The starting design was a nanobody of 120 residues set against a DUF2605 domain-containing protein from Cyanophyceae. Every structure and every verdict on binding here came from prediction, and none from measurement.

Target sequence: MNNSELLKQVLDPLLEDYHYWFDRSQELLESGPLEVISAADQSQLLAQVRDAQAELRAAESLYRLSENEVGIDPKLMAKWHRLLMACADLGLKYRQHRYPAE

Starting nanobody: QVQLQESGGGSVQAGGSLRLSCVASGSVSSIDIMDWYRQAPGKQRELVAGISRTGVASYGDFVKGRFTISRDNAKNTVYLQMDSLKPEDTAVYYCAATNESSATKGEIYWGHGTQVTVSS

Predicted starting complex, target first:
């Protein structure tokens, strides 16, 4: 297995997940005021998600232009991971609010 | 169509541990978030923990620190390790899965539940 094949096996699934989860978080954050979070915190999180989406597109473009030979900065990926965790916490609070009864 | 089967429930003394499992089958490639919920008699169902496809976990405030959610994607299985169990944790525990995984748009699939009973 060469370097580009190894990087693809690791990075491609992660990049797909980052795109998907940030897109879904953006949709939730843009859907209107969320009762589970203050308006200020909601606006800040949305801005962070939009910034991460732009960073992700740029980093992915460089990764693809190198024919998958050059990976992505681990510090940048750590930043995206922390943001993903914040979005996951919001999603959990939202699901708890949405599905409390039965 | 996704089917979920919980296992690992049972009776345990306070302070004990249990590990719940939830195996997903069917259209499993569409599952993005798997959750554990619980419902005690006379109470509303409450979300205990959730985990994304890549292993990003979140916990309800009331159980954080005592329970750990994890997943094995090769087996399409999610686990809930429950430690330091209290009588208040007695409930039916349900596995849930959301396809296309926005809480705003996805369908939710429910398992049949597994009973956890904690004796004092």
């Amino acid at each position: 297995m060469n370097n580009s094949e190894l990087l693809k096996q690791v990075l491609d699934p992660l990049l797909e997940d980052y795109h998907y989860w940030f897109d879904r978080s953006q949709e939730l954050l843009e859907s209107g005021p969320l009762e589970v979070i203050s308006a200020a915190d909601q606006s800040q999180l949305l801005a962070q998600v939009r910034d991460a989406q732009a960073e992700l597109r740029a980093a992915e473009s460089l990764y693809r232009l190198s024919e998958n030979e050059v990976g992505i900065d681990p510090k940048l990926m750590a930043k995206w991971h922390r943001l993903l965790m914040a979005c996951a916490d919001l999603g959990l609070k939202y699901r708890q609010h949405r599905y409390p009864a039965e | 169509q996704v089917q979920l089967q919980e296992s690992g429930g049972g009776s345990v003394q306070a302070g004990g541990s249990l590990r719940l499992s939830c195996v997903a089958s069917g259209s499993v490639s569409s599952i993005d978030i798997m959750d554990w919920y619980r419902q005690a008699p006379g109470k509303q169902r409450e979300l205990v923990a959730g985990i994304s496809r890549t292993g990003v976990a979140s916990y309800g405030d009331f159980v954080k620190g005592r329970f750990t959610i994890s997943r094995d994607n090769a087996k399409n299985t999610v686990y809930l390790q429950m430690d330091s169990l209290k009588p208040e944790d007695t409930a039916v525990y349900y596995c849930a899965a959301t396809n296309e995984s926005s809480a705003t748009k996805g369908e939710i699939y429910w398992g049949h539940g597994t009973q956890v009973t904690v004796s004092s």

Residues are numbered sequentially along each chain, not by an antibody scheme.

The nanobody lay across a mostly helical surface. In CDR1, Asp32 hydrogen-bonded to target Tyr20, Ile33 rested on target Trp21 and Arg95, and Asp35 formed a salt bridge with that arginine. In CDR2, Ser52, Thr54 and Val56 met target Trp21, Asp17 and Leu84 respectively, while Ser58 lay against target Leu92 and hydrogen-bonded to the backbone of target Ala88. CDR3 reached target Leu28, Arg98 and Tyr99. From the framework, Leu47 covered target Leu92, Arg95 and Gln96, and Arg45 touched target Glu102.

## Trial 1: positions 57, 105 and 106

The mutant carrying Ala57→Lys, Lys105→Tyr and Gly106→Ile was classed as affinity-reducing in the prediction. Ala57 in CDR2 had made no steady contact, while in CDR3 Lys105 had only grazed target Arg98 and Gly106 target Tyr99. The variant could not be placed with confidence, so there were no new contacts to read. A branched isoleucine may have restricted a loop that needed glycine's flexibility, but the swaps were not separated. The starting design remained the current lead.

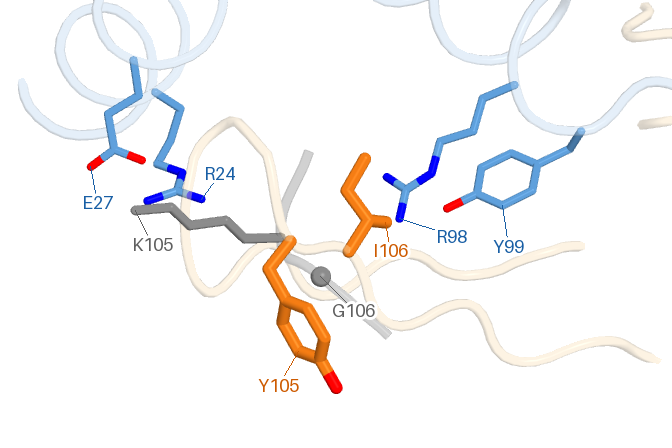
Gly106→Ile and Lys105→Tyr laid onto the earlier pose near target Arg24, Glu27, Arg98 and Tyr99, with old side chains gray, new ones orange and target residues blue. These views use one predicted model apiece and draw its polar contacts as dashes; some don't hold up in repeat predictions, and the text doesn't count them.

## Trial 2: positions 53 and 54

Against the current lead, the Arg53→Ile and Thr54→Ser variant won on predicted affinity by a wide margin. Both swaps were in CDR2. Arg53 had had no steady partner, and isoleucine merely brushed target Trp21. Thr54 had simply rested on target Asp17, whereas serine kept that contact and added hydrogen bonds to Asp17 and Trp21. Losing the methyl group plausibly let the hydroxyl settle between the carboxylate and the indole NH, although this trial could not divide the credit. Both swaps were carried forward.

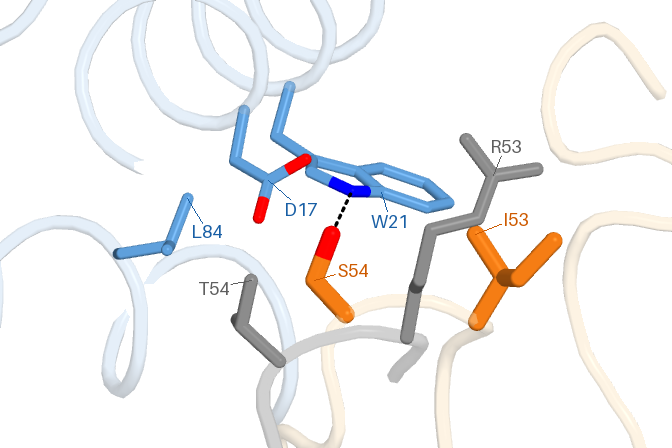
Thr54→Ser and Arg53→Ile beside target Asp17, Trp21 and Leu84.

## Trial 3: positions 32, 98 and 101

With Asp32→Tyr, Thr98→Ser and Ser101→Lys, the nanobody was predicted to bind much more loosely than the current lead. Tyrosine at 32 still touched target Tyr20, but lost the aspartate's hydrogen bond to it and the contact with target Trp21. In CDR3, serine at 98 gave up a faint contact with target Arg95. Lys101 newly reached target Tyr20 and Arg24, and its neighbours met target Glu27 and Leu28, but binder Ser54 lost its bond to Trp21. The extra CDR3 contacts apparently could not repay the disturbance around the aromatic pair. The swaps were dropped.

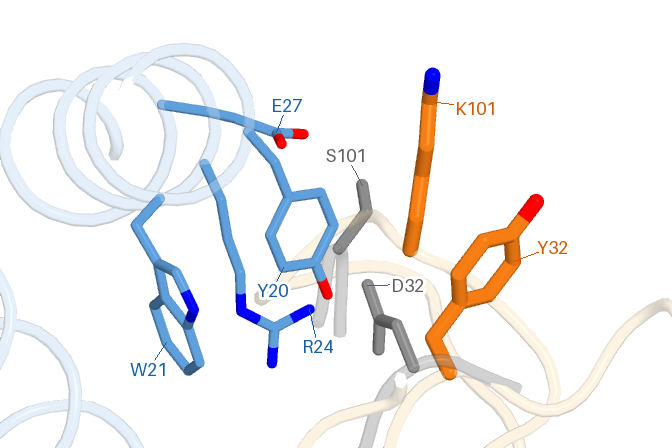
Asp32→Tyr and Ser101→Lys with target Tyr20, Trp21, Arg24 and Glu27.

## Trial 4: position 105

Lys105→Arg was tried alone, and predicted affinity was roughly maintained. The lysine had skimmed target Arg98, and the arginine found no steady partner, although binder Glu100 gained a salt bridge with target Arg95. Exchanging one long, positive side chain for another at the margin seemed to matter little, and the current lead stood.

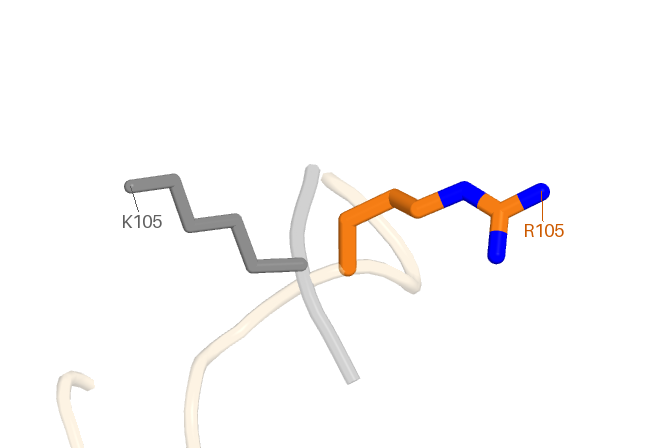
Lys105→Arg, with no target residue near enough to be drawn.

## Trial 5: position 54

The Ser54→Leu mutant was classed as strongly affinity-reducing in the prediction. Leucine lay against target Asp17 and Trp21, but had no hydroxyl to hydrogen-bond with either. It also put a greasy group beside a carboxylate. As a lone swap, it suggested that this spot valued a small polar group over added hydrophobic surface. Serine stayed.

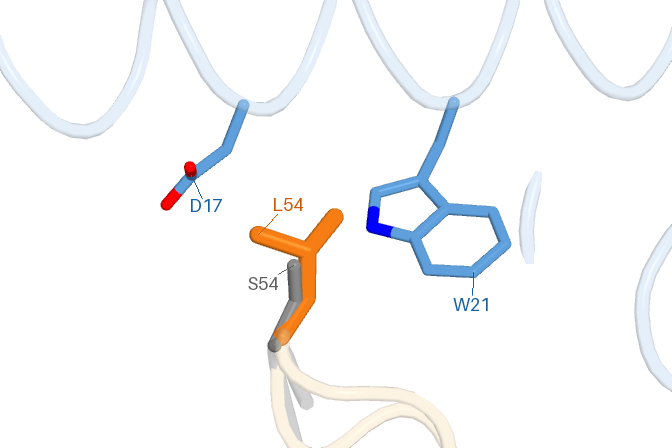
Ser54→Leu against target Asp17 and Trp21.

## Trial 6: position 98

Set against the current lead, Thr98→Ile came out ahead on predicted affinity. Threonine had only just reached target Arg95, while isoleucine packed against it. An arginine has a hydrocarbon stem beneath its charged tip, which a larger nonpolar neighbour can cover, and this probably helped. Elsewhere, binder Ser58 gained contact with target Ala88, and the backbone of binder Glu100 hydrogen-bonded to target Arg24. Ile98 joined the current lead.

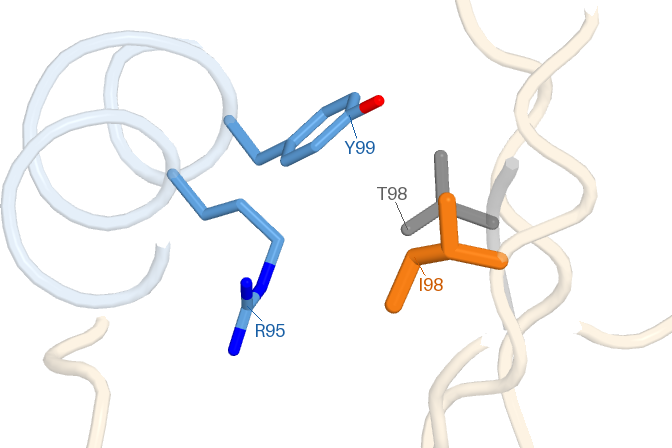
Thr98→Ile beside target Arg95 and Tyr99.

## Trial 7: positions 54 and 100

For Ser54→Thr with Glu100→Leu, the prediction was far looser binding. In the current lead, Ser54 bonded to target Asp17 and Trp21, and Glu100 in CDR3 held target Arg24 through a salt bridge and a backbone hydrogen bond. No reliable pose emerged for the variant. Leucine could not pair with a charge, and threonine restored a methyl group at a seemingly tight spot, so either might have contributed. Neither was kept.

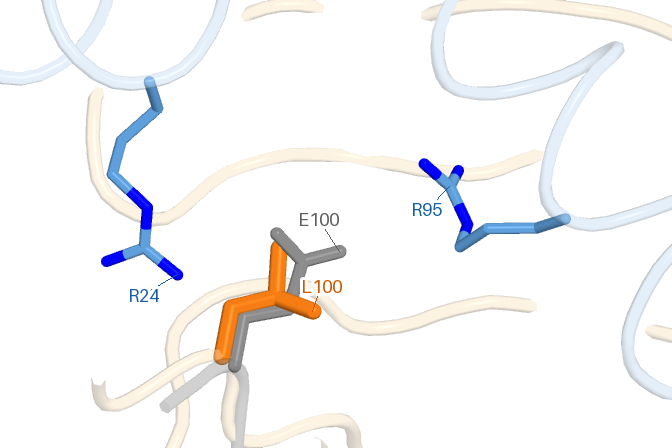
Glu100→Leu laid onto the earlier pose near target Arg24 and Arg95.

## Trial 8: positions 58, 59 and 106

Ser58→Asn, Tyr59→Leu and Gly106→Val went in together, and predicted affinity worsened sharply. Ser58 had sat against target Ala88, Asp89 and Leu92, bonding to the backbone of Ala88. Its CDR2 neighbour Tyr59 had grazed Leu92, and the backbone of Gly106 had bonded to target Arg98. The variant's placement was uncertain. Enlarging small residues so close to the target may have crowded the fit, but no one swap could be blamed. All were discarded.

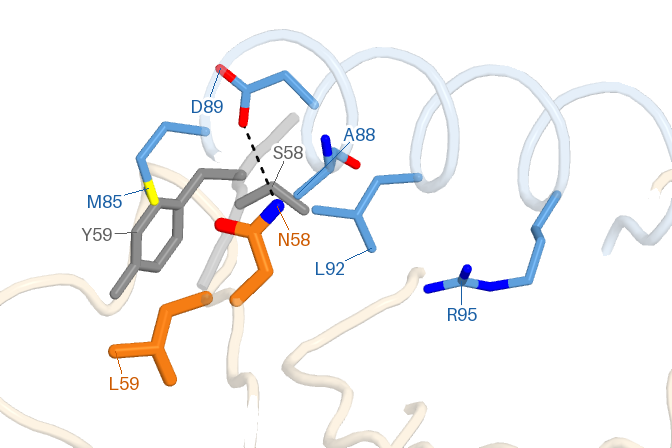
Ser58→Asn and Tyr59→Leu with target Met85, Ala88, Asp89, Leu92 and Arg95.

## Trial 9: positions 50 and 108

The mutant with Gly50→Asn and Ile108→Thr fell into the strongly affinity-reducing class, as computed. Gly50 in CDR2 had lightly touched target Leu92 and Arg95, and Ile108 in CDR3 had rested on target Tyr99. No trustworthy complex was obtained. Asparagine may have lacked room, or threonine may have offered the tyrosine ring too little nonpolar surface. The current lead was unchanged.

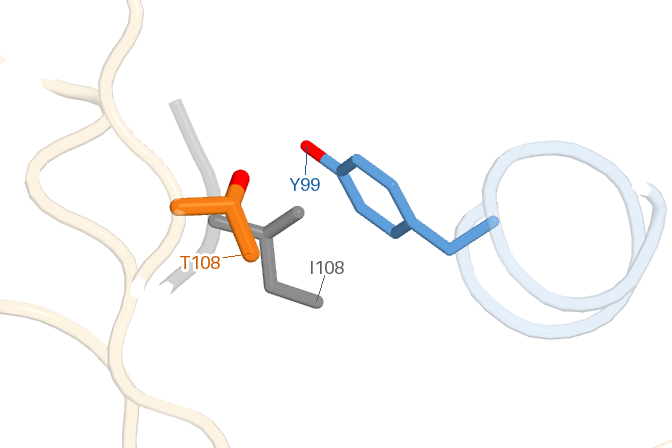
Ile108→Thr laid onto the earlier pose beside target Tyr99.

## Trial 10: positions 33 and 52

The Ile33→Val and Ser52→Leu variant roughly tied with the current lead on predicted affinity. The shorter valine kept target Trp21 but no longer reached target Arg95, which binder Asp35 now lay against. Leucine at 52 touched Trp21 as serine had, and binder Ser58 slipped off target Ala88. This side of the tryptophan seemed tolerant of size changes, though a gain and a loss could have cancelled. The swaps were not adopted.

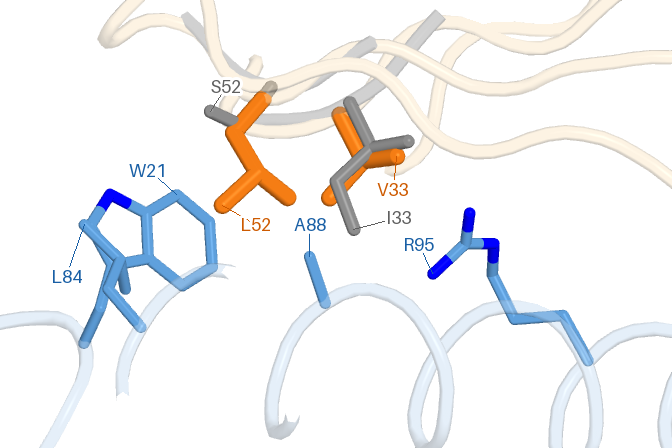
Ile33→Val and Ser52→Leu with target Trp21, Leu84, Ala88 and Arg95.

## Trial 11: position 32

With Asp32→Gly, the nanobody was expected to bind more loosely. Glycine kept neither the hydrogen bond to target Tyr20 nor the contact with target Trp21. Binder Glu100 also lost its salt bridge to target Arg24, while binder Arg45 gained target Ala101 and binder Ser102 bonded to target Glu27. Both glycine and the earlier tyrosine had lost the bond to Tyr20, which suggested that a short acceptor suited this position. Asp32 stayed.

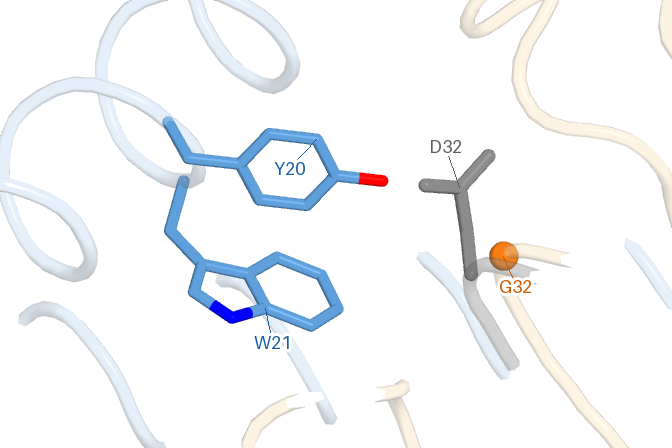
Asp32→Gly beside target Tyr20 and Trp21.

## Trial 12: positions 35 and 100

Asp35→Asn and Glu100→Tyr were entered next, and computed affinity worsened greatly. Asp35 had formed a salt bridge with target Arg95, and Glu100 with target Arg24. The swaps removed both negative charges, and the variant found no dependable pose. Leaving the arginines without acidic partners was a likely cause, but this trial could not say which mattered more. Both were rejected.

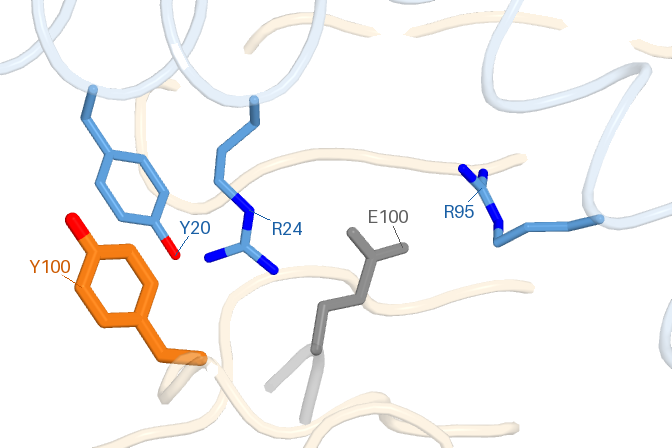
Glu100→Tyr laid onto the earlier pose near target Tyr20, Arg24 and Arg95.

## Trial 13: position 58

Ser58→Val, on its own, was classed as strongly affinity-reducing by prediction. Valine could not supply serine's hydrogen bond to the backbone of target Ala88, and it brought a branched group up to target Asp89 and Leu92. The pose became uncertain. Since the variant containing asparagine here had also fared badly, limited room against the helix was a reasonable inference. Ser58 was retained.

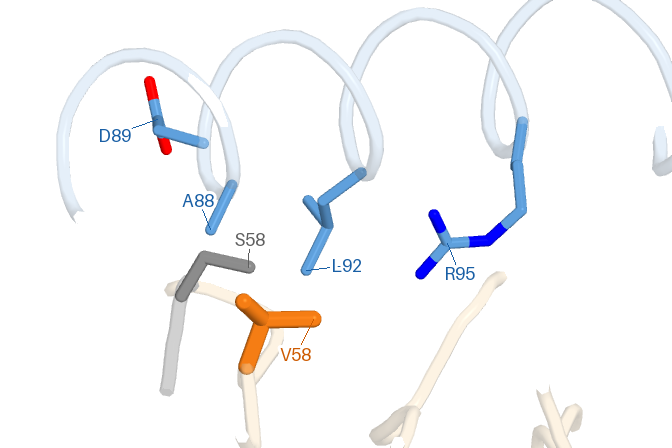
Ser58→Val with target Ala88, Asp89, Leu92 and Arg95.

## Trial 14: positions 54, 56 and 108

Compared with the current lead, the variant with Ser54→Thr, Val56→Ile and Ile108→Leu lost on predicted affinity. Ile56 covered target Leu84 and Met85 as valine had, and Leu108 stayed on target Tyr99. Thr54 kept the hydrogen bond to target Trp21 but lost the one to target Asp17. Binder Arg45 gained target Ala101, while binder Ser58 left target Ala88. The missing bond to Asp17 was the most evident explanation, though it was not isolated. Nothing was carried forward.

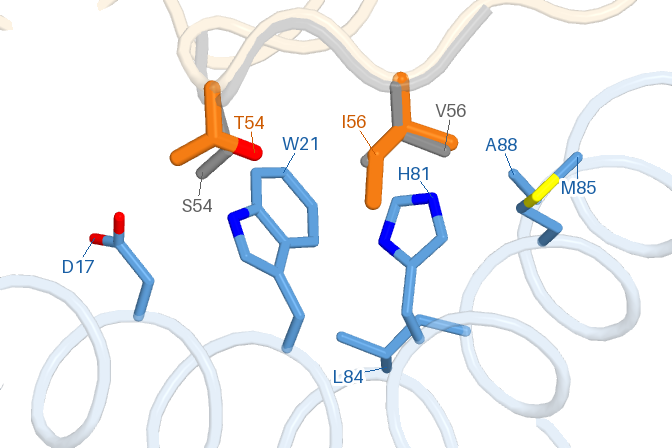
Val56→Ile and Ser54→Thr with target Asp17, Trp21, His81, Leu84, Met85 and Ala88.

## Trial 15: positions 53, 104 and 105

With Ile53→Arg, Thr104→Lys and Lys105→Arg, the nanobody was predicted to bind more tightly. Position 53 traded a faint touch on target Trp21 for contact with target Tyr20. Lys104 gave up threonine's contacts with target Leu28 and Arg98, while Arg105 lay along target Arg24 and bonded to its backbone, despite their like charges. Binder Glu100 left Arg24 for Trp21, binder Ser102 bonded to target Arg24 and Glu27, and binder Ser58 lost target Ala88.

CDR3 had apparently found a different grip. The swap at 105 had been neutral alone, so any benefit from it probably depended on its companions. The return of Arg53 also hinted that Ser54 had driven the gain in trial 2. This variant became the current lead.

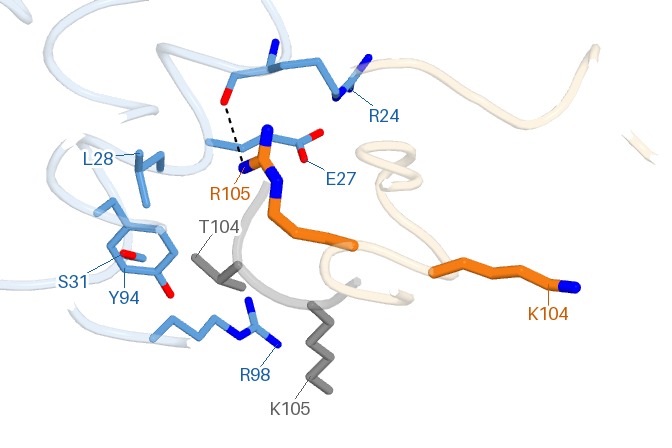
Lys105→Arg and Thr104→Lys with target Arg24, Glu27, Leu28, Ser31, Tyr94 and Arg98.

## Trial 16: position 35

Asp35→Asn was tested singly, and predicted affinity dropped steeply. Asparagine is close to aspartate in size and shape, but lacks the charge for a salt bridge with target Arg95. The variant could no longer be positioned reliably. This pointed to the charge itself as important, and suggested that the same swap could have sufficed for the loss in trial 12. Asp35 stayed.

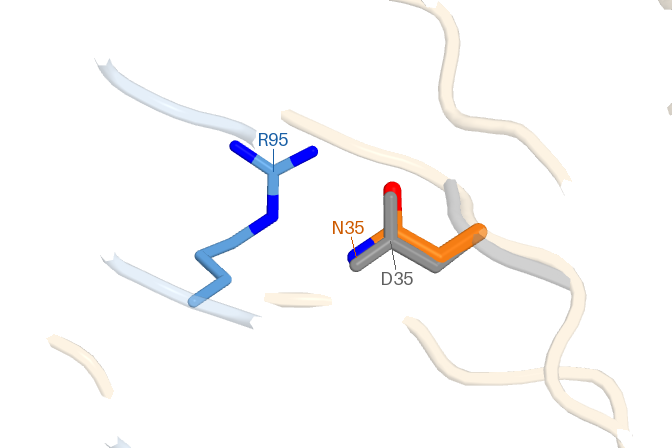
Asp35→Asn laid onto the earlier pose beside target Arg95.

## Trial 17: positions 54, 98 and 106

The mutant combining Ser54→Phe, Ile98→Lys and Gly106→Asn was computed to be strongly affinity-reducing. Ser54 had bonded to target Asp17 and Trp21, Ile98 now only brushed target Arg95, and the backbone of Gly106 had bonded to target Tyr99. No convincing pose was found. Phenylalanine removed the hydroxyl, lysine put a positive charge near an arginine, and asparagine may have constrained the loop, so each was a possible cause. None was kept.

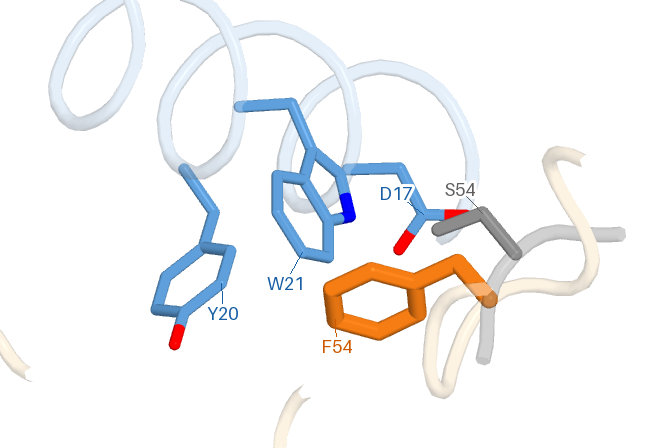
Ser54→Phe with target Asp17, Tyr20 and Trp21.

## The best design and what the target wants

The best design came from trial 15. It differed from the start by Thr54→Ser, Thr98→Ile, Thr104→Lys and Lys105→Arg, and was predicted to bind far better, with a confidently modelled interface.

Final sequence: QVQLQESGGGSVQAGGSLRLSCVASGSVSSIDIMDWYRQAPGKQRELVAGISRSGVASYGDFVKGRFTISRDNAKNTVYLQMDSLKPEDTAVYYCAAINESSAKRGEIYWGHGTQVTVSS

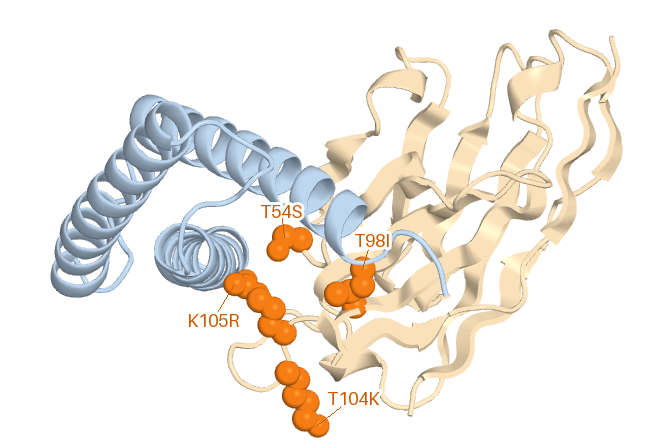
The whole final complex, with the target pale blue, the binder pale orange and the side chains that differ from the start as orange spheres.

The predictions favored a few well-placed polar groups on the binder: a negative charge at 35 for target Arg95, a serine at 54 between target Asp17 and Trp21, a short acceptor at 32 for target Tyr20, and a small serine at 58 beside target Leu92. Around them, they favored nonpolar side chains at 98 near target Arg95, at 33 on Trp21, at 56 on Leu84 and Met85, and at 108 on Tyr99. Framework Leu47 was never varied. CDR3 could engage target Arg24 in more than one way, finally through Ser102 and Arg105.

The predictions argued against neutralizing Asp35, stripping the side chain from Asp32, or putting larger hydrophobic groups at 54 or 58. They also leaned toward keeping Gly50, Glu100 and Gly106, with less certainty, because those were only ever changed alongside other swaps.